The target is a bacterial SnoaL-like domain-containing protein.

Target sequence: MLKELTERYIKVFGEKDLNSVSLLFDDDFVLEDPIVKRVEGKSKSLEIVKNIFNSCDKLSFSAKNIYMEDDITIIEFVLVLDKQRLEGVDIIKWENEKMKELRAYLDIPKG

Starting nanobody, numbered sequentially along the chain: QVQLQESGGGTVQPGGSLKLSCSAAPEITVSRHNMGWFRQAPGQEREFVAGINGLTGKTYYADSVKGRFTISRDNAMNAVYLQMNSVKAEDTAVYYCAAGELYSPIGKPEYYDYWGQGTQVTVSS

Computed backbone of the complex, before any changes:
Amino acid sequence: MLKELTERYIKVFGEKDLNSVSLLFDDDFVLEDPIVKRVEGKSKSLEIVKNIFNSCDKLSFSAKNIYMEDDITIIEFVLVLDKQRLEGVDIIKWENEKMKELRAYLDIPKG
Amino acid sequence: QVQLQESGGGTVQPGGSLKLSCSAAPEITVSRHNMGWFRQAPGQEREFVAGINGLTGKTYYADSVKGRFTISRDNAMNAVYLQMNSVKAEDTAVYYCAAGELYSPIGKPEYYDYWGQGTQVTVSS
């Protein structure tokens, strides 16, 4: 069930568990957000995730809400990277119980 | 146009200290970039010295400078600094400030889009 897979993604991302995150990505996974723009491929996307994990000591990732429509799940999230709190939306397209695409919409603090 | 401008270079005795500054133009917000210091000695390739993730403030150092150099930033001044302590002859180089996209590899110069003109640091024996 896609909601349970989405909750698993939230859990393992929040734990900085790169291997478990990797198991959720399709080989052709695409990551798109305002920081990294568009990254095509599982390996390149995992490098981004690894760098996010390594950029902070404490990471918290949680959902205010999870919405579902067909093969899409949407996380209304809160992401905390040490002292930086980010809020936004992840739109995840699923195929064969793997993430095919994640499009993130969030504001980056201007300082 | 000038996007990044270094200052503070000069001559320093071995064991001494020097502080480099890098002022970024408004379009390069240090809190939204990877910021880095690189250096290049004559006949050498440009090498990573120190970096800072602008969002989280996490710092990174080359092994050759760990414990001696400190990178820092001032978001209000839109500036990045390199405090150089216990300097050695091998620290003699032109030092460059650079800015790249967040979460790109911090220590690889090909991932930095903006570069300063460089400032000379000379450690006199």
């Amino acid at each position: 069930m896609l909601k349970e897979l989405t909750e698993r993604y939230i859990k393992v991302f929040g734990e900085k568990d790169l291997n478990s995150v990797s198991l959720l990505f399709d080989d052709d996974f695409v990551l798109e957000d305002p920081i990294v723009k568009r990254v095509e491929g599982k390996s390149k996307s995992l490098e981004i995730v690894k760098n996010i994990f390594n950029s902070c000591d404490k990471l918290s990732f949680s959902a205010k809400n999870i919405y579902m429509e067909d093969d899409i799940t949407i996380i209304e999230f809160v992401l905390v990277l040490d002292k930086q709190r980010l809020e936004g939306v992840d739109i995840i397209k699923w195929e064969n119980e793997k993430m095919k695409e994640l499009r993130a919409y969030l504001d980056i603090p201007k300082g | 146009q000038v996007q990044l401008q270094e200052s503070g270079g000069g001559t320093v005795q071995p064991g001494g200290s020097l502080k480099l500054s890098c002022s970024a133009a408004p379009e390069i917000t240090v809190s939204r970039h990877n910021m880095g210091w690189f250096r290049q000695a004559p006949g050498q390739e440009r090498e990573f010295v120190a970096g800072i993730n602008g969002l989280t403030g996490k710092t990174y150092y080359a092994d050759s400078v760990k414990g001696r150099f400190t990178i820092s930033r001032d978001n209000a001044m839109n500036a990045v600094y390199l405090q150089m302590n216990s300097v050695k002859a091998e620290d003699t180089a032109v030092y460059y400030c650079a800015a790249g996209e967040l979460y790109s590899p911090i220590g690889k110069p090909e991932y930095y889009d903006y570069w300063g003109q460089g400032t000379q640091v000379t450690v006199s024996s």

All structures and binding outcomes here come from computed models of the complex, not from measurements.

Trial 1 is Asn53→Tyr, in the binder's CDR2 loop, and with it in place the target is predicted to be engaged better than by the starting design. The starting nanobody has no reliable placement on the target, whereas this one settles with Tyr53 against the target's Asn54 and Ser55. A broad aromatic ring plausibly gives that stretch more surface to rest on than a small amide does. This variant becomes the baseline, the best design so far, on which the next trial builds.

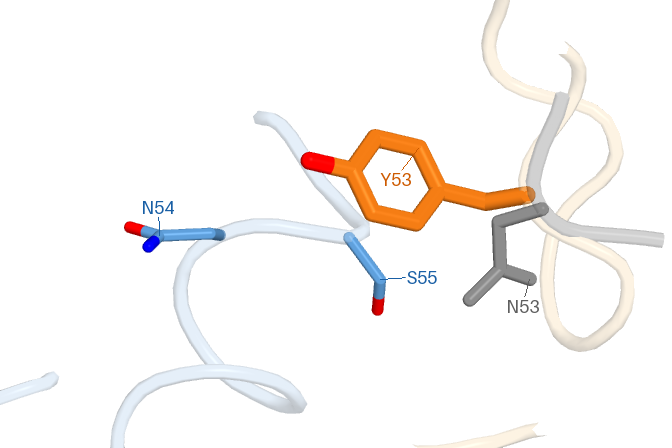
Asn53→Tyr beside target Asn54 and Ser55, with the old side chain in gray, the new one in orange and target residues in blue. Each close-up shows one of several predicted models, with close polar atoms joined by dashes; only those that persist from model to model count as bonds in the text.

The thing to know about trial 2, Arg32→Met + Lys58→Tyr, is that it greatly weakens the predicted interaction. In the baseline, Arg32 in CDR1 hydrogen-bonds to the backbone of target Ile108 and lies against Lys110. Lys58 in CDR2 hydrogen-bonds to the backbone of target Asn54 and forms a salt bridge with Asp57. With both positive side chains replaced, the binder no longer docks convincingly. Losing those polar links is a likely cause, though neither substitution can be singled out, and both are dropped.

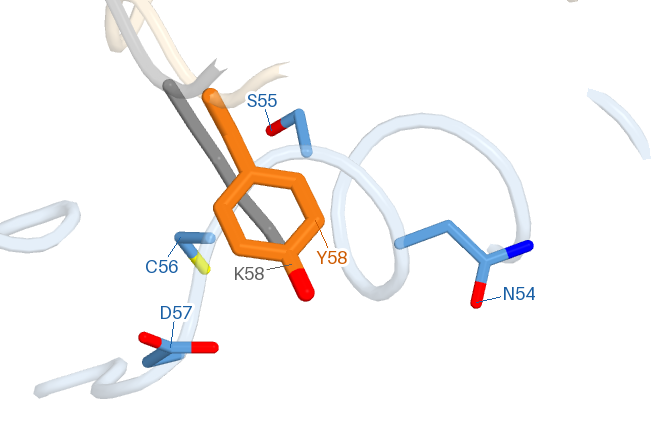
Lys58→Tyr with target Asn54, Ser55, Cys56 and Asp57.

If you make Ser104→Ala in CDR3, as trial 3 does, predicted binding stays about where it was. Either side chain only grazes target Asn51, which suggests the serine hydroxyl contributes little. Elsewhere, binder Ser31 loses a hydrogen bond to the backbone of target Lys110 at no evident cost. The baseline is unchanged.

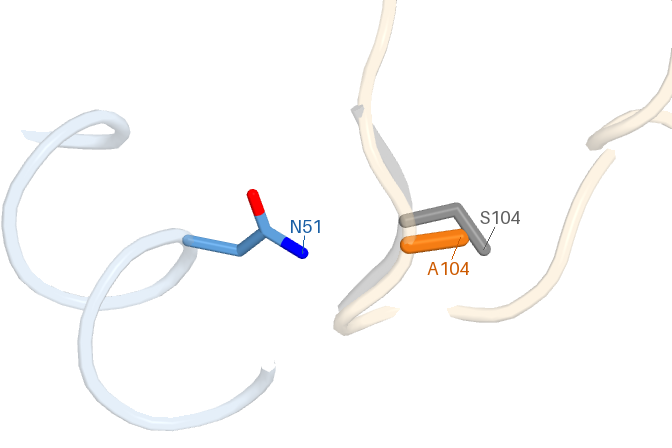
Ser104→Ala next to target Asn51.

Relative to the baseline, trial 4's Thr56→Ser makes the nanobody a better binder in the model. This CDR2 residue sheds a methyl group but keeps its hydrogen bond to the backbone of target Ser55 and its contact with Leu81. Binder Leu55 now reaches target Ile52, and binder Tyr103 gains a hydrogen bond to target Asp33. In exchange, binder residues 56 and 58 stop pressing on target Ser55, and Lys58 loses its bond to target Asn54. The slimmer side chain may let the loops seat more comfortably. Ser56 is carried forward.

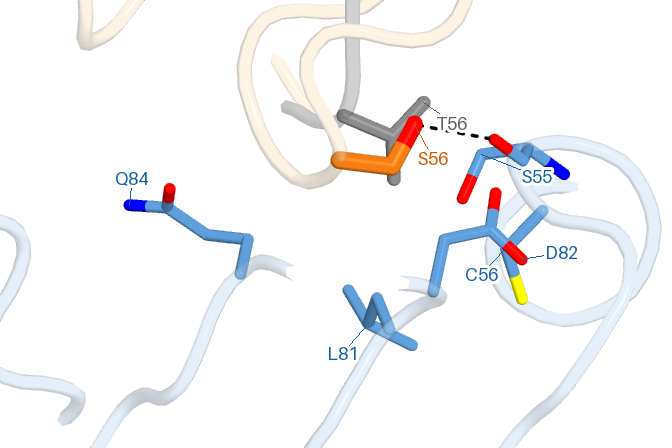
Thr56→Ser among target Ser55, Cys56, Leu81, Asp82 and Gln84.

Trial 5, Ser104→Asn, seems to help predicted binding. Asparagine offers more hydrogen-bonding options than serine, yet it too only brushes target Asn51, so the contacts don't explain the gain. Asn104 joins the baseline.

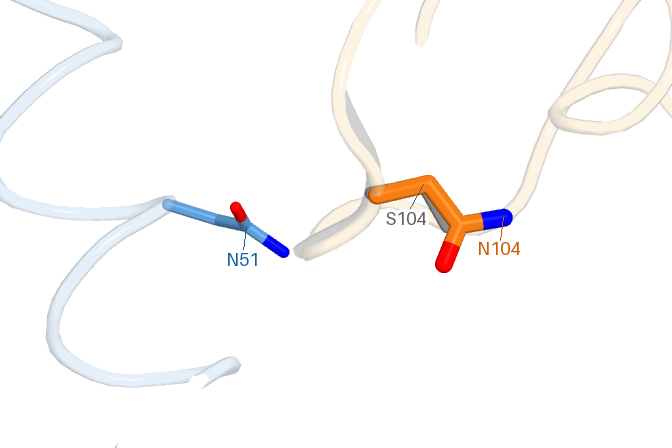
Ser104→Asn next to target Asn51.

With Pro105→Tyr in place for trial 6, the modelled binder engages the target far worse than the baseline does. Both residues sit against target Asn51, and binder Lys58 even regains contact with target Ser55, so no lost contact accounts for the drop. Proline restricts the backbone and may hold CDR3 in a useful shape that tyrosine cannot maintain. Pro105 stays.

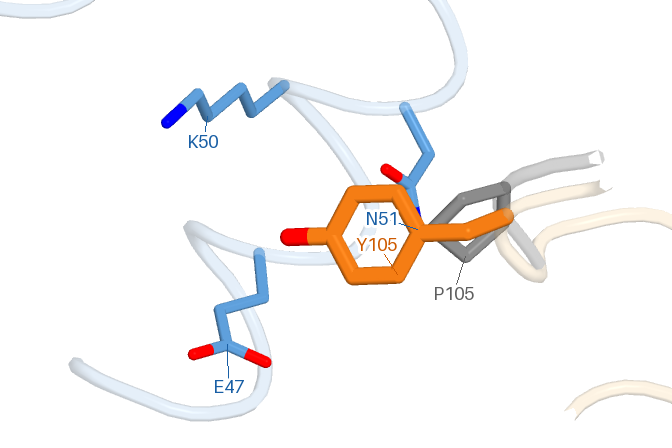
Pro105→Tyr with target Glu47, Lys50 and Asn51.

Trial 7 pairs Tyr53→Pro + Leu102→Asn, which sharply weakens the computed interaction. In the baseline, Tyr53 rests on target Ser55 and Leu102, in CDR3, on target Ile35. The variant has no dependable pose. Proline could distort CDR2, and polar asparagine is a poor partner for isoleucine, but this trial cannot separate the two effects. Neither substitution is kept.

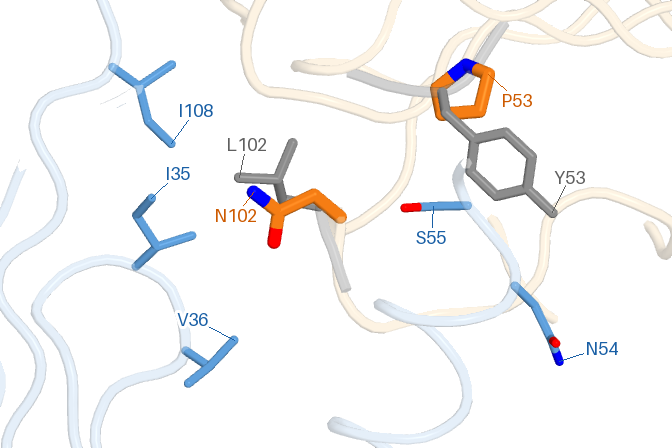
Tyr53→Pro + Leu102→Asn laid onto the earlier design's pose, with target Ile35, Val36, Asn54, Ser55 and Ile108.

Make Leu102→Met, as in trial 8, and predicted binding goes down. The side chain trades its contact with target Ile35 for one with Ile108, while binder Leu55 picks up target Leu86. Methionine is still hydrophobic, so the difference probably lies in shape: branched leucine may fit here better than a longer, more flexible chain. The baseline keeps Leu102.

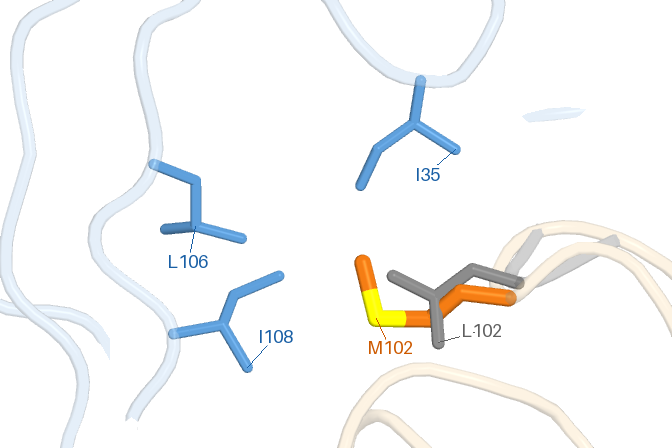
Leu102→Met with target Ile35, Leu106 and Ile108.

In trial 9, Thr29→Ile + Gly57→Leu gives a better predicted binder than the baseline. Position 29, in CDR1, lies against target Lys110 before and after. In CDR2, Gly57 has no consistent contact, but leucine there reaches target Gln84. The backbones of binder Gly54 and Leu55 also gain hydrogen bonds to that glutamine, and framework Asn75 meets target Gly111. The new contacts around Gln84 are a tempting explanation, although neither substitution is tested alone. Both enter the baseline.

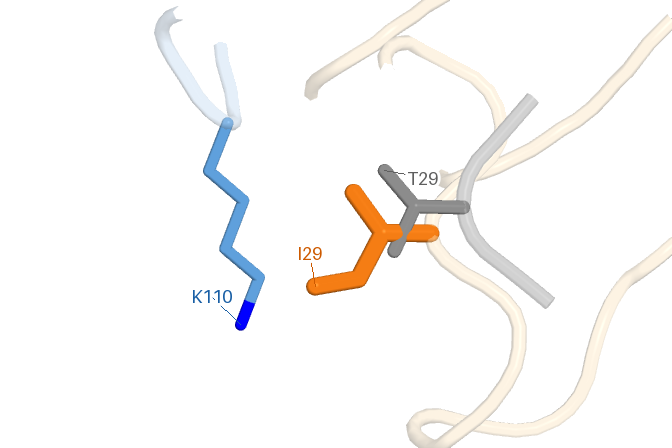
Thr29→Ile beside target Lys110.

Trial 10, Tyr53→Glu, appears to hurt predicted binding badly. The ring that leans on target Ser55 gives way to a flexible, negatively charged side chain, and the binder can no longer be placed with confidence. Glutamate is costly to pull out of water and presumably cannot replace the ring's flat packing surface. Tyr53 remains.

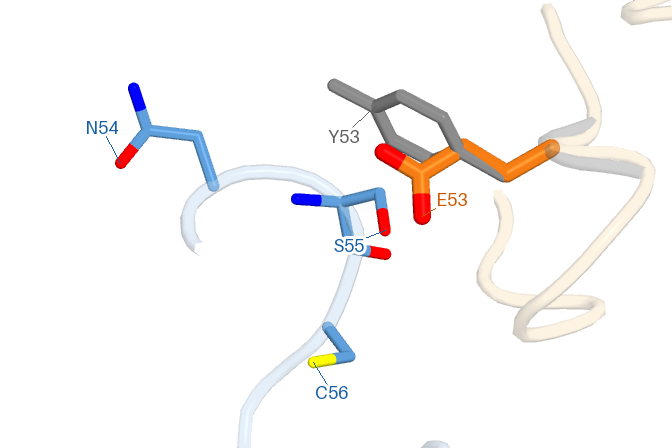
Tyr53→Glu laid onto the earlier design's pose, with target Asn54, Ser55 and Cys56.

With Leu102→Gly in trial 11, the target is expected to be held far less well than by the baseline. Leucine by now touches both Ile35 and Ile108 of the target, while glycine hardly reaches Ile35. Binder Leu55 gains a contact with that isoleucine, but evidently does not compensate. Removing the side chain probably leaves a hydrophobic gap and may loosen CDR3, and the substitution is discarded.

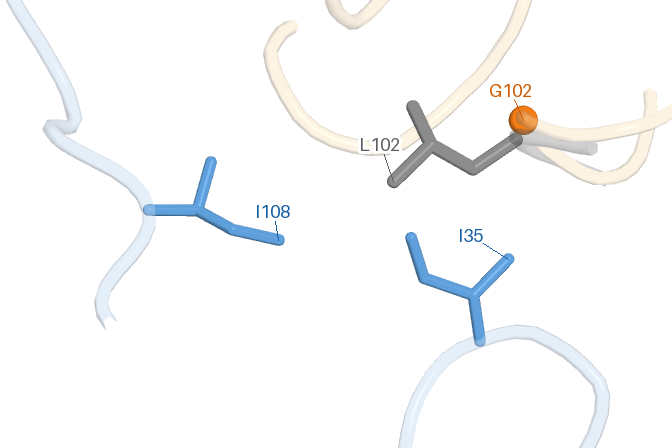
Leu102→Gly with target Ile35 and Ile108.

What to know about trial 12, Tyr53→Phe + Leu102→Tyr, is that it weakens the modelled interaction. Phe53 preserves the contact with target Ser55. Tyr102 gives up leucine's two isoleucine contacts and hydrogen-bonds to target Asp33, while its neighbor Tyr103 loses both its own bond to Asp33 and its contact with target Ile52. Binder Gly54 also loses its bond to target Gln84. The two CDR3 tyrosines may be competing for one partner, though a cost from Phe53 cannot be excluded. The baseline stands.

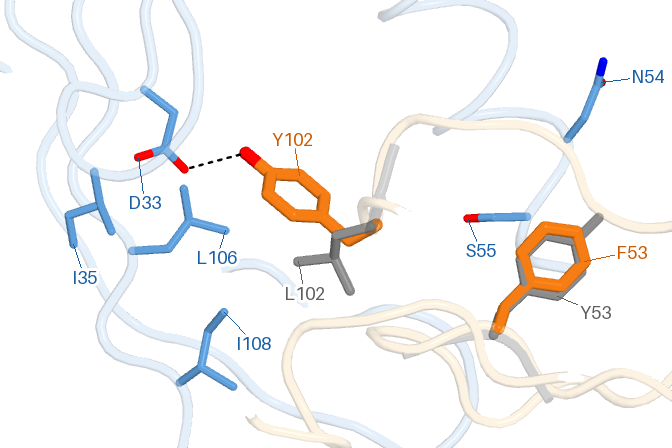
Tyr53→Phe + Leu102→Tyr with target Asp33, Ile35, Asn54, Ser55, Leu106 and Ile108.

If you make Tyr53→Asn + Tyr111→Glu, as trial 13 does, computed binding falls. Asn53 only skims target Ser55, where tyrosine lies against it, and binder position 111, in CDR3, has no lasting target contact in either form. Binder Tyr60 gains a hydrogen bond to the backbone of target Ser55, while binder Lys58 loses its packing against target Asp57. These changes cluster around CDR2, but this pair alone cannot rule out an indirect effect of Glu111. Neither is adopted.

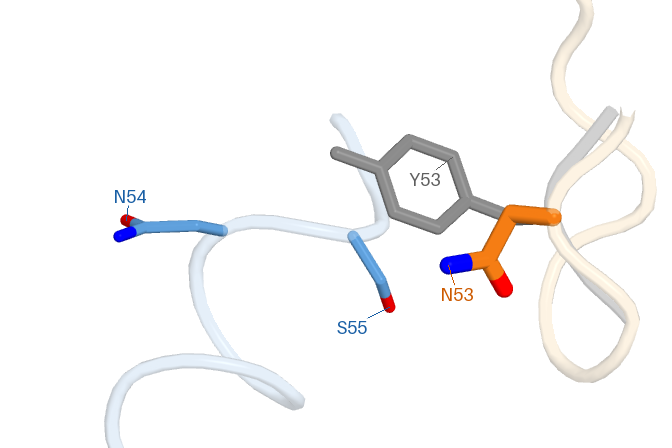
Tyr53→Asn beside target Asn54 and Ser55.

Compared with the baseline, trial 14's Tyr53→Ser + Tyr103→Asp makes a much poorer predicted binder, with no credible docked arrangement. Tyr103 ordinarily nestles against target Ile35, Val36, Ile48 and Ile52, hydrogen-bonds to Asp33, and bonds through its backbone to Asn51. Aspartate would put a negative charge among those hydrophobic residues and near another acid. That looks unfavorable, but the ring at binder position 53 disappears too, so the blame cannot be divided. Both tyrosines stay.

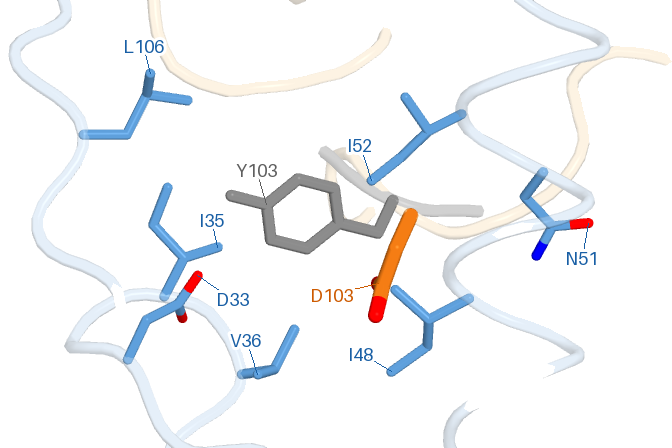
Tyr103→Asp laid onto the earlier design's pose, with target residues including Asp33, Ile35, Val36, Ile48, Asn51 and Ile52.

Trial 15, Ser56→Lys, looks very damaging to predicted binding. Serine tucks against target Cys56 and Leu81 while hydrogen-bonding to the backbone of Ser55, and with lysine the model finds no trustworthy pose. Since serine also does better than threonine here, the likely reading is a tight site with little room for a long, charged side chain. Ser56 is retained.

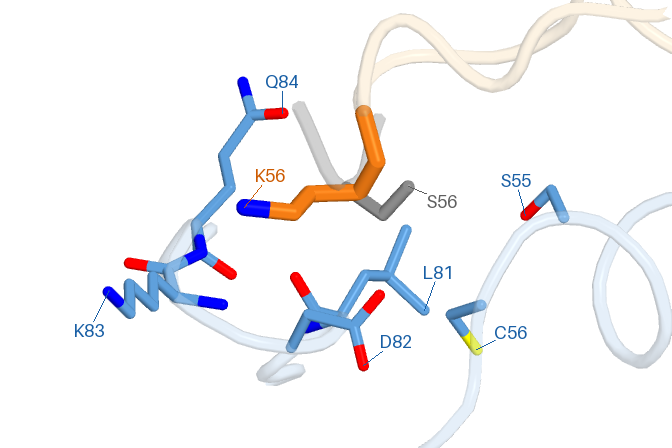
Ser56→Lys among target Ser55, Cys56, Leu81, Asp82, Lys83 and Gln84.

With Leu102→Phe in place in trial 16, predicted engagement is far worse than the baseline's. Phenylalanine still touches target Ile35 and Ile108, so the losses show up elsewhere. Binder Gly54 and Leu55 both lose their backbone hydrogen bonds to target Gln84, and binder Tyr103 comes away from target Ile52, although Leu55 gains target Leu86. A bulkier residue can apparently keep its own contacts while shifting other parts of the interface. Leucine stays.

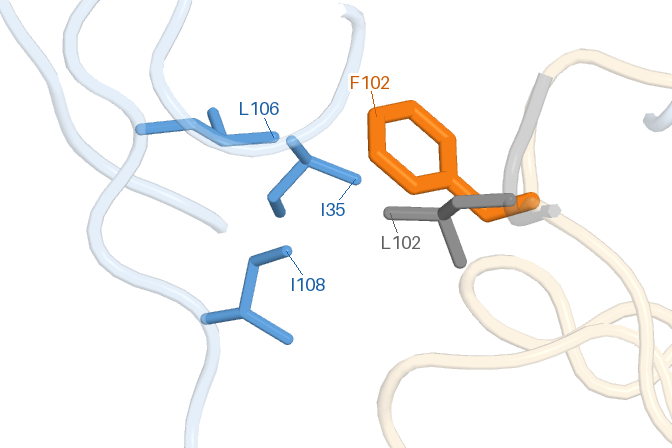
Leu102→Phe with target Ile35, Leu106 and Ile108.

Trial 17 makes Tyr53→Asn by itself, and it weakens the predicted interaction. The contact changes repeat those of trial 13: Asn53 scarcely meets target Ser55, binder Tyr60 bonds to that serine's backbone, and binder Lys58 loses packing against target Asp57. This substitution is therefore enough to cause a loss without Glu111, and the new hydrogen bond does not seem to repay the missing ring. It is not kept.

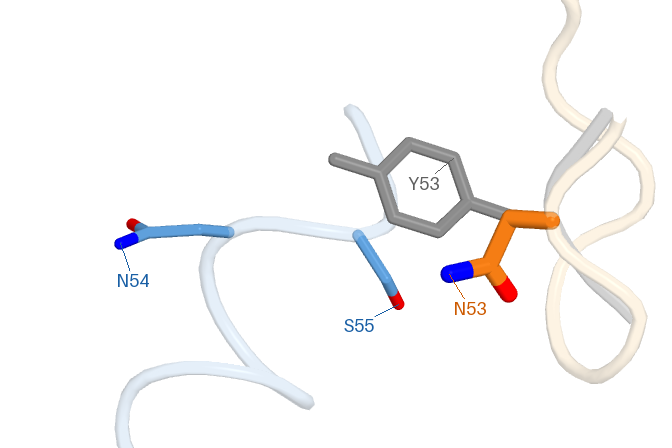
Tyr53→Asn with target Asn54 and Ser55.

The best design overall is the baseline set in trial 9, carrying Thr29→Ile + Asn53→Tyr + Thr56→Ser + Gly57→Leu + Ser104→Asn. It is predicted to bind far better than the starting nanobody, and its interface is modelled with confidence.

Final sequence: QVQLQESGGGTVQPGGSLKLSCSAAPEIIVSRHNMGWFRQAPGQEREFVAGIYGLSLKTYYADSVKGRFTISRDNAMNAVYLQMNSVKAEDTAVYYCAAGELYNPIGKPEYYDYWGQGTQVTVSS

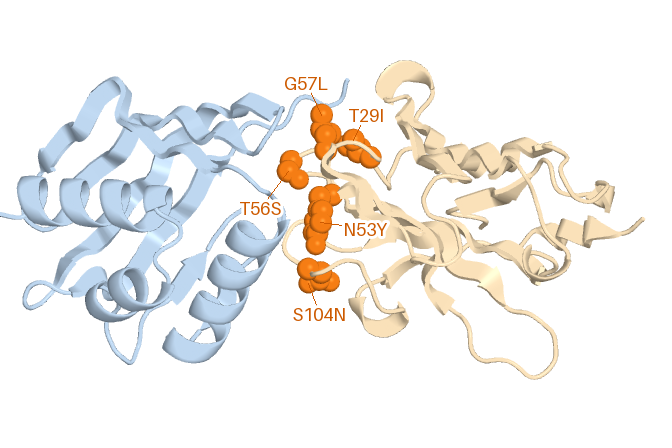
The whole final complex, with the target in pale blue, the binder in pale orange and side chains that differ from the start as orange spheres.

So what does this target want from a binder? In CDR3, the predictions favor closely fitted hydrophobic packing. Tyr103 has the widest set of contacts, bringing a ring to target Ile35, Val36, Ile48 and Ile52 and a hydroxyl to Asp33, though it is never changed alone. Binder position 102 does best with leucine against target Ile35 and Ile108, since glycine, methionine and phenylalanine all fall short. Proline is preferred to tyrosine at binder position 105, and asparagine at 104 helps for reasons the contacts leave open.

In CDR2, the predictions favor tyrosine at 53 against target Ser55 and a small hydrogen-bonding serine at 56. Leu57, favored together with Ile29, meets target Gln84 alongside two backbone hydrogen bonds. Polar links complete the modelled interface: binder Lys58 pairs with target Asp57, while binder Ser31 and Arg32 hold the target's backbone from Ile108 to Lys110.

The changes to avoid, according to these models, are a small polar or acidic residue at binder position 53, a long charged one at 56, a gap or an aromatic ring at 102, and the joint removal of Arg32 and Lys58.